Design review of an antibody Fv against the toxin RelE

The target is the addiction module toxin RelE from unclassified Acidobacteriota.

Target sequence: MSWTVSYTETAAKAIRKLDPQVKARVRAAIDALREDPHRGKSLQLTLKGLYSWRTGDWRILYRIEAQKIQILVITVGHRREVYDRIRELLK

Starting Fv, numbered sequentially along each chain: VH: QVQLVQSGAEVQKPGASVKVSCKASGYTFTSNLINWVRQATGQGLEWMGWMDLKYGDTGYAQKFQGRVTLTRNTSISTAYMELTSLRSEDTAVYYCATSQYDIETDSFYMAYWGQGTLVTVSS VL: DIQLTQSPSSLSASVGDSVTITCRASQGISSYLAWYQQRPGKVPEVLIYAANRLQSGVPSRFSGSGSGTDFTLTISSLQPEDVATYYCQKTGGSPNTFGQGTRLEIK

Predicted starting complex, target first:
Amino acid sequence: MSWTVSYTETAAKAIRKLDPQVKARVRAAIDALREDPHRGKSLQLTLKGLYSWRTGDWRILYRIEAQKIQILVITVGHRREVYDRIRELLK
Amino acid sequence: QVQLVQSGAEVQKPGASVKVSCKASGYTFTSNLINWVRQATGQGLEWMGWMDLKYGDTGYAQKFQGRVTLTRNTSISTAYMELTSLRSEDTAVYYCATSQYDIETDSFYMAYWGQGTLVTVSS
Amino acid sequence: DIQLTQSPSSLSASVGDSVTITCRASQGISSYLAWYQQRPGKVPEVLIYAANRLQSGVPSRFSGSGSGTDFTLTISSLQPEDVATYYCQKTGGSPNTFGQGTRLEIK
């Protein structure tokens, strides 16, 4: 019983821009998260309510929408930049 | 259970092309990556490239860039490898293999291999 | 372009011996390395992934270690069925390069 995945416009655009090798890795990680999205790191403070999953040097930021049995991918980015970018996007 | 079934052996002349098919069945949604690997008689494994069967993205080893083309037909879960301008050095067994992804280690490995397709290039 | 160099290229050992095969990457690859066994006339089969994780169904006499650039495969208490060529592979993205292989024979 797998969770469904949906993407924000921001996440979809971010994934489309990735090099093919990184894109394949990110997609594999997201697909694997469908089995148990609570495996990700629950974020705190200004990012409370989001989860983060690491794959290589990349981070997948997402929400768990339990009512819908759904993962909403908010964005994907390089570990050096992704948290600053998401903080700006949220404010 | 995942099975990869490849097309039969081929004999080709130098300068011709060959297209090998690899049909996936029993495939779970843990990874859609199909790799192509060749092995000449008595030689080691040589990675040629990969394709994401679901999305169509490809990557090629530098040695084969320009001579190999990977394609697929998603409706029948089949990947194809076409190698052009064949030479005697291309005589080898050609394998397709799936990559499995293990989320715990964030790692890939080639878990399921096709039976291999012998391609012989002779005049 | 990451290159993987295995040592030795071939070795011969007796049943019951412990053998070690090394794989050296030309640049760091973290733990993104797998080991494969190819018995004569057979297709390759994965033994180890993530440098040190034993694949299901593989005998515990096989083990892997290392990270970064230096990796080892160890076979303890060698058995006759271990006659094969062993390959390391960098995994997880293009290129998914193989080492040149290590041929293991009994005696």
């Amino acid at each position: 019983m797998s969770w469904t995945v949906s993407y924000t416009e921001t996440a979809a655009k971010a994934i489309r821009k990735l090099d093919p090798q990184v894109k394949a890795r990110v997609r594999a990680a997201i697909d694997a998260l469908r089995e148990d999205p609570h495996r990700g790191k629950s974020l705190q403070l200004t990012l409370k309510g989001l989860y983060s999953w690491r794959t290589g040097d990349w981070r997948i930021l997402y929400r768990i929408e339990a009512q819908k049995i759904q993962i909403l991918v908010i964005t994907v980015g390089h570990r050096r930049e992704v948290y600053d970018r998401i903080r700006e996007l949220l404010k | 259970q995942v099975q990869l079934v490849q097309s039969g052996a081929e004999v080709q002349k130098p300068g011709a092309s060959v297209k090998v098919s690899c049909k996936a069945s029993g495939y779970t949604f843990t990874s859609n990556l199909i790799n192509w690997v060749r092995q000449a008689t008595g030689q080691g494994l040589e990675w040629m490239g990969w394709m994401d069967l679901k999305y169509g993205d490809t990557g090629y080893a530098q040695k084969f860039q320009g001579r190999v083309t990977l394609t697929r037909n998603t409706s029948i879960s089949t990947a194809y490898m076409e190698l052009t301008s064949l030479r005697s050095e291309d005589t080898a067994v050609y394998y397709c293999a799936t990559s499995q992804y293990d989320i715990e280690t964030d790692s890939f490995y080639m878990a399921y291999w096709g039976q291999g397709t012998l391609v012989t290039v002779s005049s | 372009d990451i290159q993987l160099t295995q040592s030795p290229s071939s070795l011969s050992a007796s049943v019951g011996d412990s053998v070690t095969i090394t794989c050296r990457a030309s640049q760091g690859i973290s733990s993104y390395l797998a080991w494969y066994q190819q018995r004569p006339g057979k297709v390759p089969e994965v033994l180890i992934y993530a440098a040190n994780r034993l694949q299901s169904g593989v005998p515990s006499r096989f083990s892997g270690s290392g990270s970064g650039t230096d990796f080892t495969l160890t076979i303890s208490s060698l058995q006759p069925e271990d006659v094969a060529t062993y390959y390391c592979q960098k995994t997880g993205g293009s290129p998914n390069t193989f080492g040149q292989g290590t041929r293991l024979e009994i005696k």

All structures and binding effects here are model predictions, and experiments might show something different.

1. Heavy-chain Asp106Leu replaces a CDR-H3 aspartate that holds target Arg25 through a salt bridge and a backbone hydrogen bond. The aspartate also rests against target Thr55 and hydrogen-bonds to it and to the backbone of target Gly56. This candidate is predicted to bind far less avidly than the starting design, which remains the template. No reliable bound pose emerges, probably because leucine, though similar in shape, offers neither charge nor side-chain hydrogen bonds to this polar site.

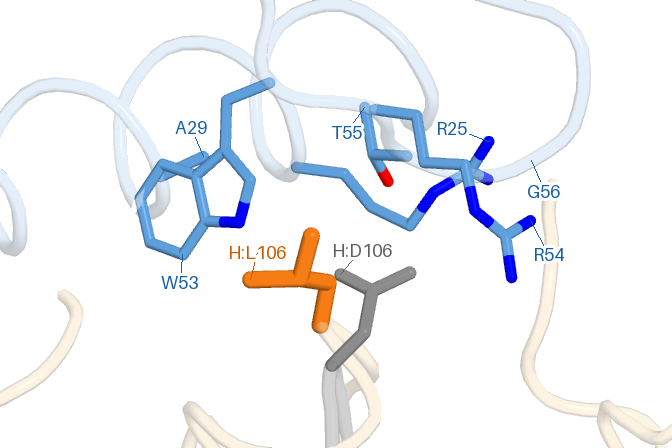
Heavy-chain Asp106Leu near target Arg25, Thr55 and Gly56, with the old side chain in gray, the new one in orange and target residues in blue. In every panel, a dashed line is a polar contact in that particular model; the description keeps to bonds found in a majority of the models.

2. Heavy-chain Tyr101Glu replaces a CDR-H3 ring that lies across Ala28, Ala29 and Ala32 on a target helix. Predicted affinity worsens sharply, and the mutation is dropped. The candidate cannot be placed on the target with confidence. The alanines present a nonpolar surface that likely suits the face of tyrosine and gives a carboxylate little in return for shedding water.

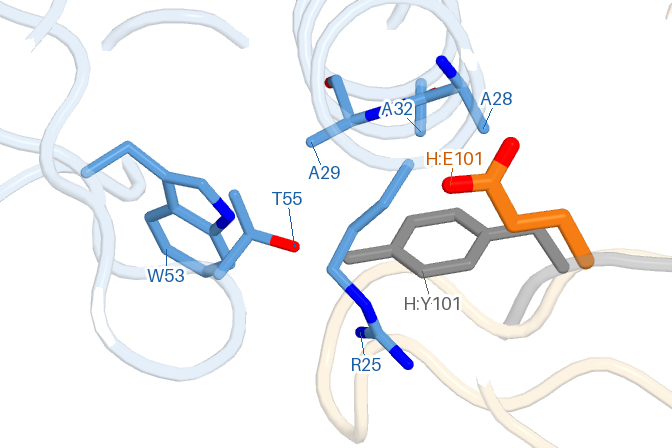
Heavy-chain Tyr101Glu, laid onto the template's pose, with target Ala28, Ala29 and Ala32.

3. Heavy-chain Leu33Tyr enlarges a CDR-H1 residue that sits against target Ala24. The takeaway is that modelled binding deteriorates, so leucine stays. The new pose is too uncertain for its contacts to be read, but the longer, rigid ring may not fit where leucine meets the helix.

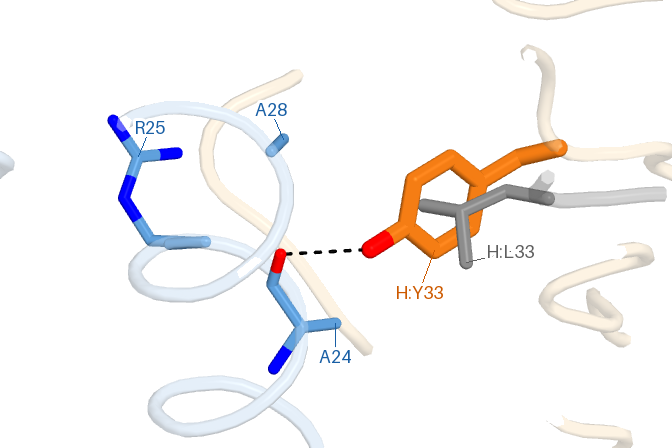
Heavy-chain Leu33Tyr beside target Ala24, Arg25 and Ala28.

4. Heavy-chain Tyr55Lys changes a CDR-H2 tyrosine that leans on target Arg27. Computed binding after this mutation is greatly reduced, and the template is unchanged. The model settles on no dependable pose. An aromatic ring is a good partner for arginine, whereas lysine presumably loses that packing and brings positive charges together.

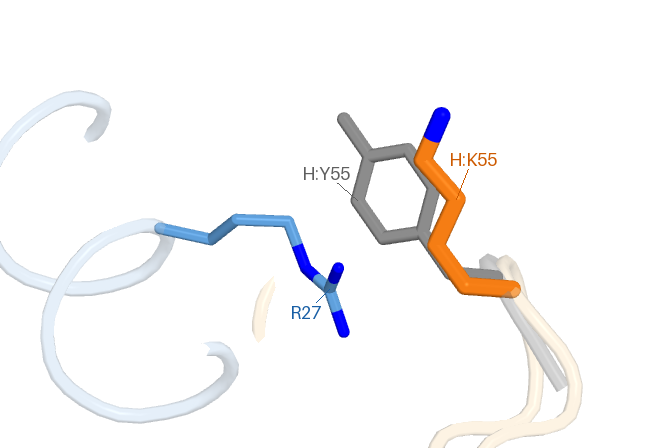
Heavy-chain Tyr55Lys with target Arg27.

5. Heavy-chain Tyr101Arg puts a long, basic side chain in place of the ring covering target Ala28, Ala29 and Ala32. The bottom line is much poorer predicted binding, and tyrosine is retained. As with glutamate, the bound arrangement is uncertain. Since both charges fare badly, the likely problem is the loss of tyrosine's particular fit, perhaps compounded by burying a charge.

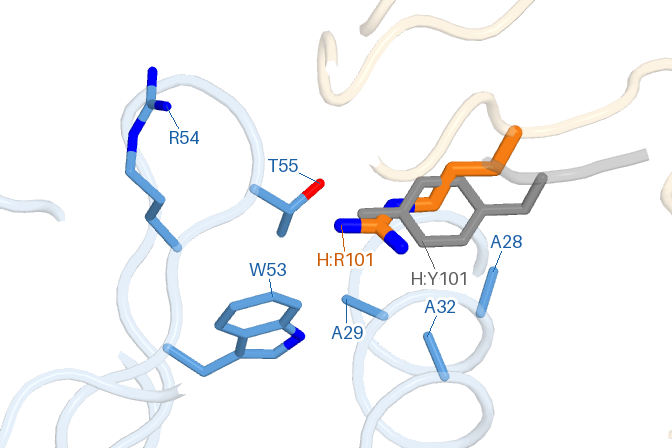
Heavy-chain Tyr101Arg near target Ala28, Ala29, Ala32 and Trp53.

6. Heavy-chain Met110Glu places an acid at a CDR-H3 position that has no persistent contact with the target. The Fv bearing it is predicted to stick better than the template, and it becomes the new template. Glu110 makes no persistent contact either, and light-chain Ser94 loses its packing against target Gln21, so the contacts do not explain the gain. An effect on loop shape or a longer-range attraction to this arginine-rich site is possible.

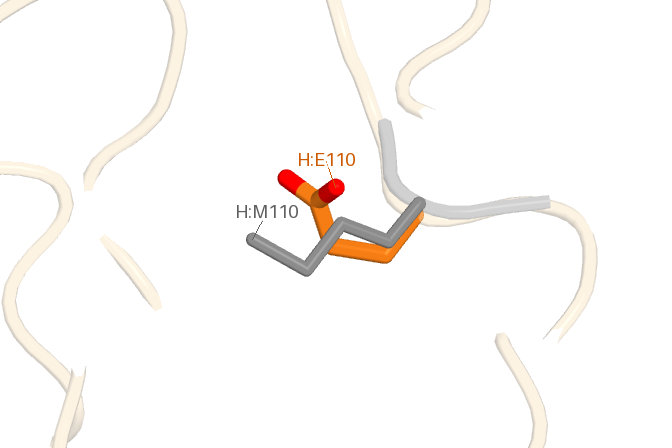
Heavy-chain Met110Glu, with no target residue close enough to be drawn.

7. Heavy-chain Tyr55Arg exchanges the ring next to target Arg27 for another arginine. This candidate is expected to bind less avidly than the template and is set aside. Heavy-chain Arg55 still lies against target Arg27, but their like charges are now close. Together with the lysine result, this suggests that repulsion makes a basic residue a poor substitute for tyrosine here, even when packing survives.

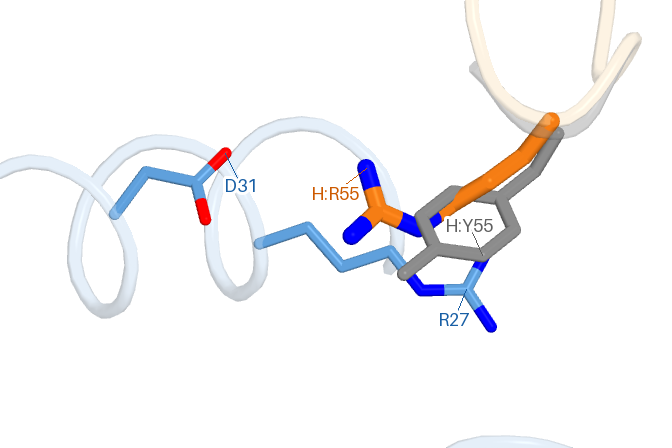
Heavy-chain Tyr55Arg with target Arg27 and Asp31.

8. Heavy-chain Phe108Asn swaps a CDR-H3 ring that presses against target Arg25 and Ala28 for a small amide. Predicted affinity falls steeply, so phenylalanine stays. No trustworthy pose is found. Asparagine is probably too short and polar to cover the alanine and the hydrocarbon stem of the arginine.

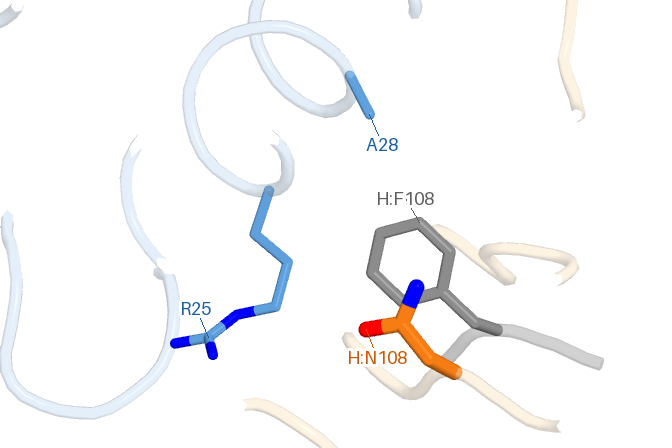
Heavy-chain Phe108Asn beside target Arg25 and Ala28.

9. Heavy-chain Thr58Met lengthens a CDR-H2 residue that only grazes target Pro20. Here the takeaway is that modelled binding improves, and Met58 joins Glu110 in the template's heavy chain. Methionine also just grazes the proline, so no new contact accounts for the result. It may act by adjusting the loop that carries heavy-chain Tyr55 and Asp57.

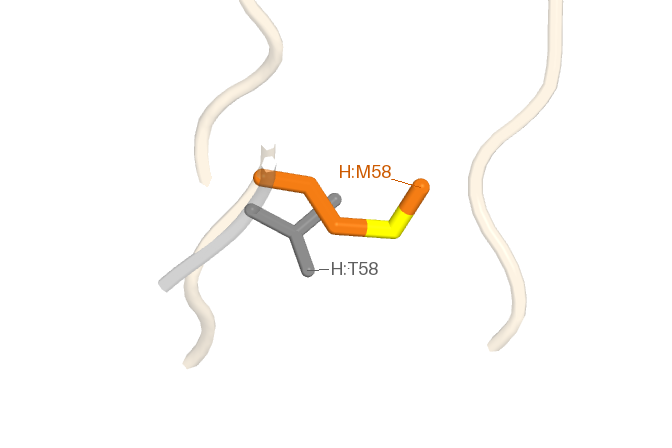
Heavy-chain Thr58Met, with no target residue near enough to appear.

10. Light-chain Ser94Asn alters a CDR-L3 serine that, in the current template, merely brushes target Gln21. Computed binding after the mutation is improved, and it is carried forward with both heavy-chain changes. Light-chain Asn94 packs against target Gln21. Its slightly longer side chain plausibly closes a gap while staying polar enough to suit a glutamine neighbor.

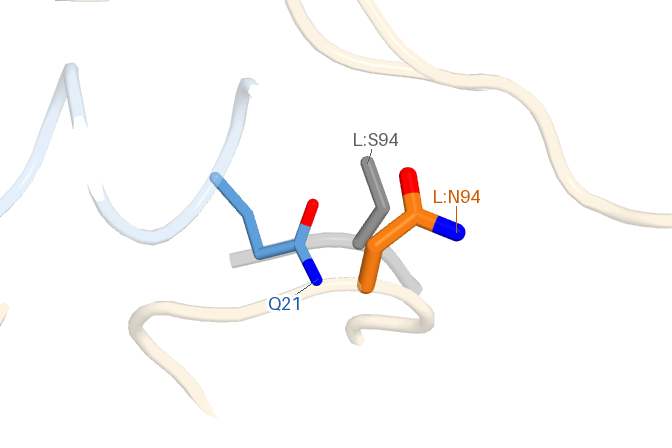
Light-chain Ser94Asn with target Gln21.

11. Heavy-chain Asp57Met replaces a CDR-H2 acid that now forms salt bridges with target Lys23 and Arg27. The bottom line is far poorer predicted binding, and the template keeps aspartate. Methionine lies against target Lys23 and Ala24, but the salt bridges are gone and heavy-chain Leu33 loses its contact with target Ala24. Nonpolar packing apparently cannot replace charge pairing at this basic patch.

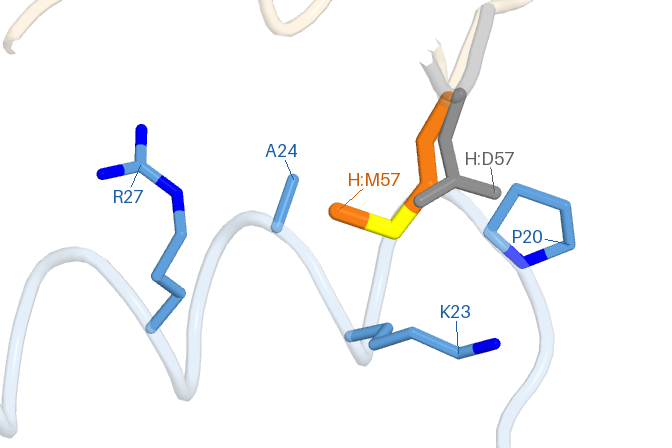
Heavy-chain Asp57Met among target Pro20, Lys23, Ala24 and Arg27.

12. Light-chain Gly93Gln adds a side chain to a CDR-L3 glycine in marginal contact with target Gln21. The resulting Fv is predicted to stick worse than the template and is not kept. The glutamine only skims target Gln21 and Arg25, which leaves the decline unexplained by contacts. The loop may depend on the backbone freedom of glycine.

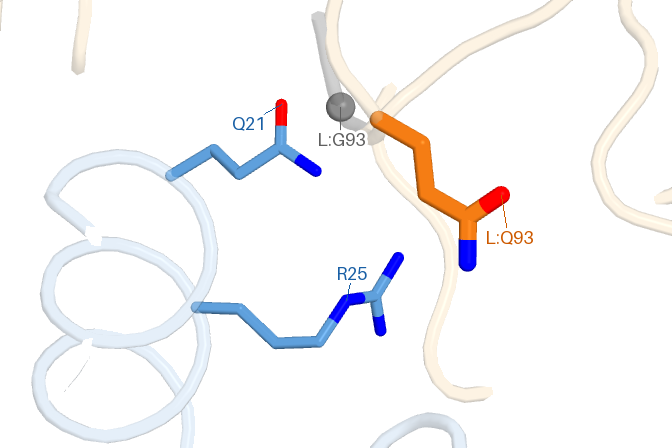
Light-chain Gly93Gln near target Gln21 and Arg25.

13. Light-chain Gly92Glu changes the adjacent glycine, whose backbone hydrogen-bonds to target Arg25. The candidate is expected to bind less avidly than the template, so glycine stays. Glutamate trades that bond for packing and a salt bridge with Arg25. Target Gln21 gains hydrogen bonds with light-chain Asn96 and the backbones of light-chain Gly93 and Asn94, while light-chain Tyr32 loses its hydrogen bond to the backbone of target Gly56. The pattern suggests a loop rearrangement that costs more than the new contacts return.

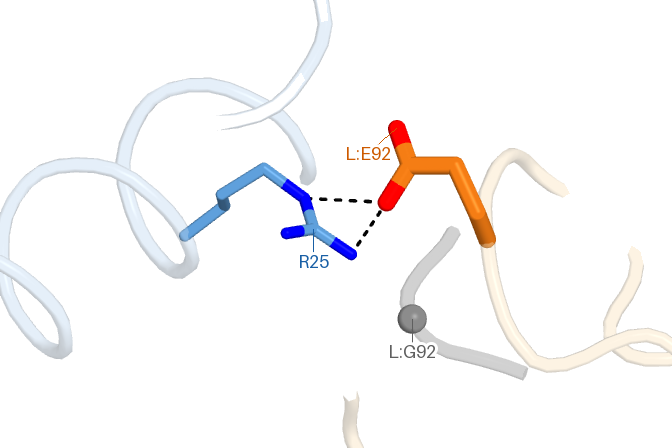
Light-chain Gly92Glu with target Arg25.

14. Heavy-chain Tyr101Trp offers a larger aromatic where tyrosine meets target Ala28, Ala29 and Ala32. Predicted affinity worsens greatly, and the template stands. The model cannot position this candidate reliably. Aromatic character alone seems insufficient, and the broader indole may not fit the space that tyrosine occupies.

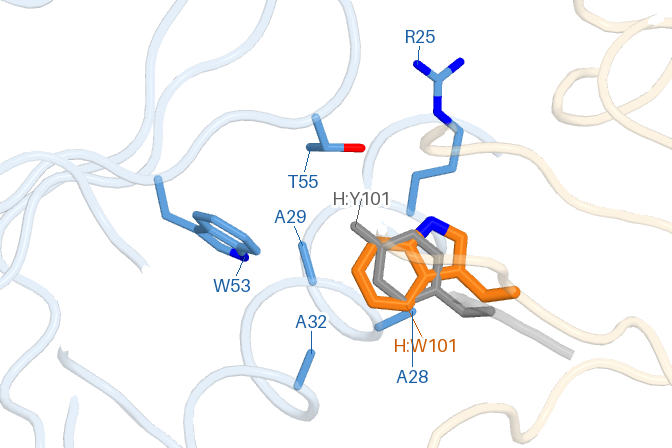
Heavy-chain Tyr101Trp near target Ala28, Ala29, Ala32 and Trp53.

15. Heavy-chain Tyr101Phe removes only the hydroxyl from the ring on the same target alanines. The takeaway is that modelled binding deteriorates severely, and tyrosine is kept. Phenylalanine still covers target Ala28, Ala29 and Ala32, but the hydrogen bond from light-chain Tyr32 to the backbone of target Gly56 disappears. The hydroxyl has no evident bond of its own to the target, so it may help organize the surrounding loops. The contacts do not fully explain so large a loss.

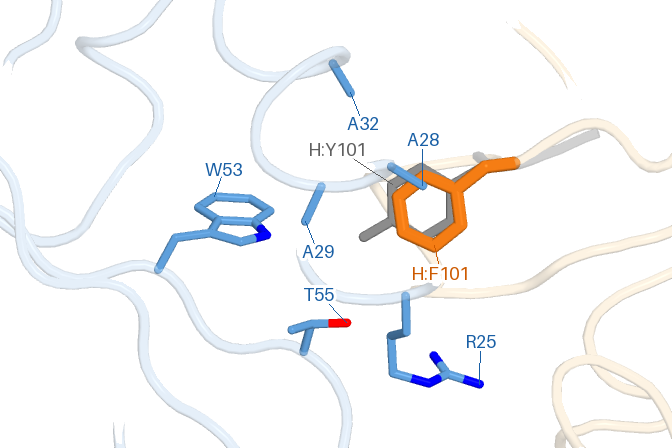
Heavy-chain Tyr101Phe with target Ala28, Ala29, Ala32, Trp53 and Thr55.

16. Heavy-chain Asp106Asn neutralizes the aspartate that engages target Arg25, Thr55 and Gly56, while preserving its size. Computed binding afterward is much reduced, and the mutation is dropped. Asparagine packs against target Arg25 and Thr55 and keeps the hydrogen bonds to them, but loses the salt bridge and the bond to Gly56. Heavy-chain Leu33 and Trp50 also lose their packing against target Ala24, and Trp50 no longer rests on target Gln21. Taken with the leucine result, this suggests that the carboxylate anchors the Fv and helps seat its other loops.

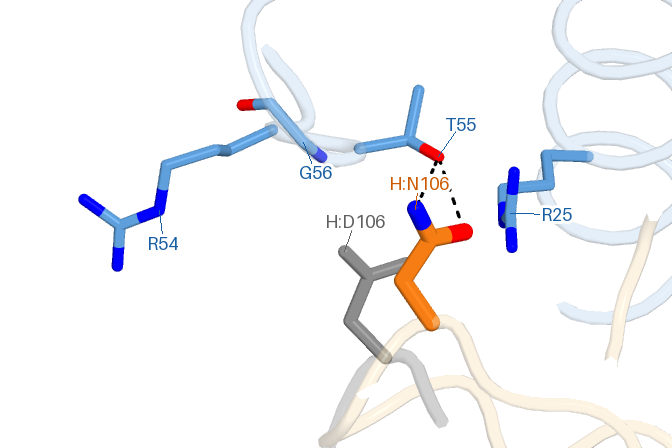
Heavy-chain Asp106Asn beside target Arg25, Arg54, Thr55 and Gly56.

The best design overall is candidate 10, which carries heavy-chain Thr58Met + heavy-chain Met110Glu + light-chain Ser94Asn. It is predicted to bind far better than the starting Fv, and its interface is modelled with confidence.

Final sequence: VH: QVQLVQSGAEVQKPGASVKVSCKASGYTFTSNLINWVRQATGQGLEWMGWMDLKYGDMGYAQKFQGRVTLTRNTSISTAYMELTSLRSEDTAVYYCATSQYDIETDSFYEAYWGQGTLVTVSS VL: DIQLTQSPSSLSASVGDSVTITCRASQGISSYLAWYQQRPGKVPEVLIYAANRLQSGVPSRFSGSGSGTDFTLTISSLQPEDVATYYCQKTGGNPNTFGQGTRLEIK

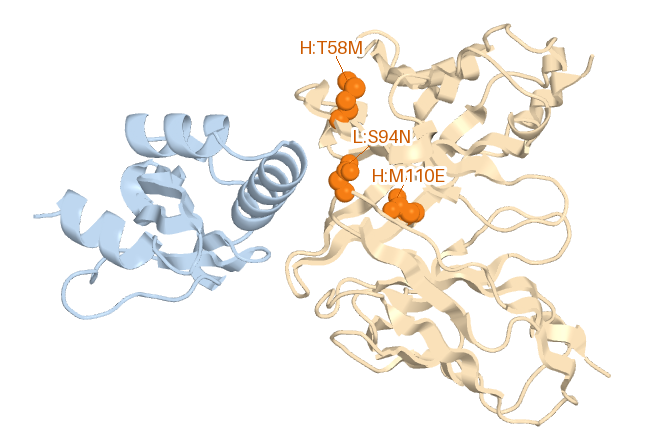
The whole final complex, with the target in pale blue, the binder in pale orange and the side chains that differ from the start as orange spheres.

The predictions favor a binder that meets the target helix's basic residues with well-placed acids and covers its alanines with closely fitted nonpolar surfaces. The acids are heavy-chain Asp106, at target Arg25, Thr55 and Gly56, and heavy-chain Asp57, at target Lys23 and Arg27. Heavy-chain position 101 favors tyrosine over every replacement tried, including phenylalanine and tryptophan. Heavy-chain Phe108 supplies a ring against target Arg25 and Ala28, heavy-chain Tyr55 does so against target Arg27, and the smaller heavy-chain Leu33 suits target Ala24.

Other contacts come from residues that no candidate varies, so their preferences are untested. Heavy-chain Trp50 covers target Pro20, Gln21 and Ala24, heavy-chain Ile103 reaches target Ala32, Leu33, Arg39 and Trp53, and light-chain Tyr32 meets target Arg25 and Gly56.

The predicted gains lie at or beyond the edge of the interface, with heavy-chain Met58, heavy-chain Glu110 and light-chain Asn94. The predictions argue against neutralizing the interface aspartates, placing positive charge beside target Arg27, replacing the tested rings or putting a bulky ring at heavy-chain position 33. They also favor keeping glycine at light-chain positions 92 and 93, even where a side chain can add a salt bridge.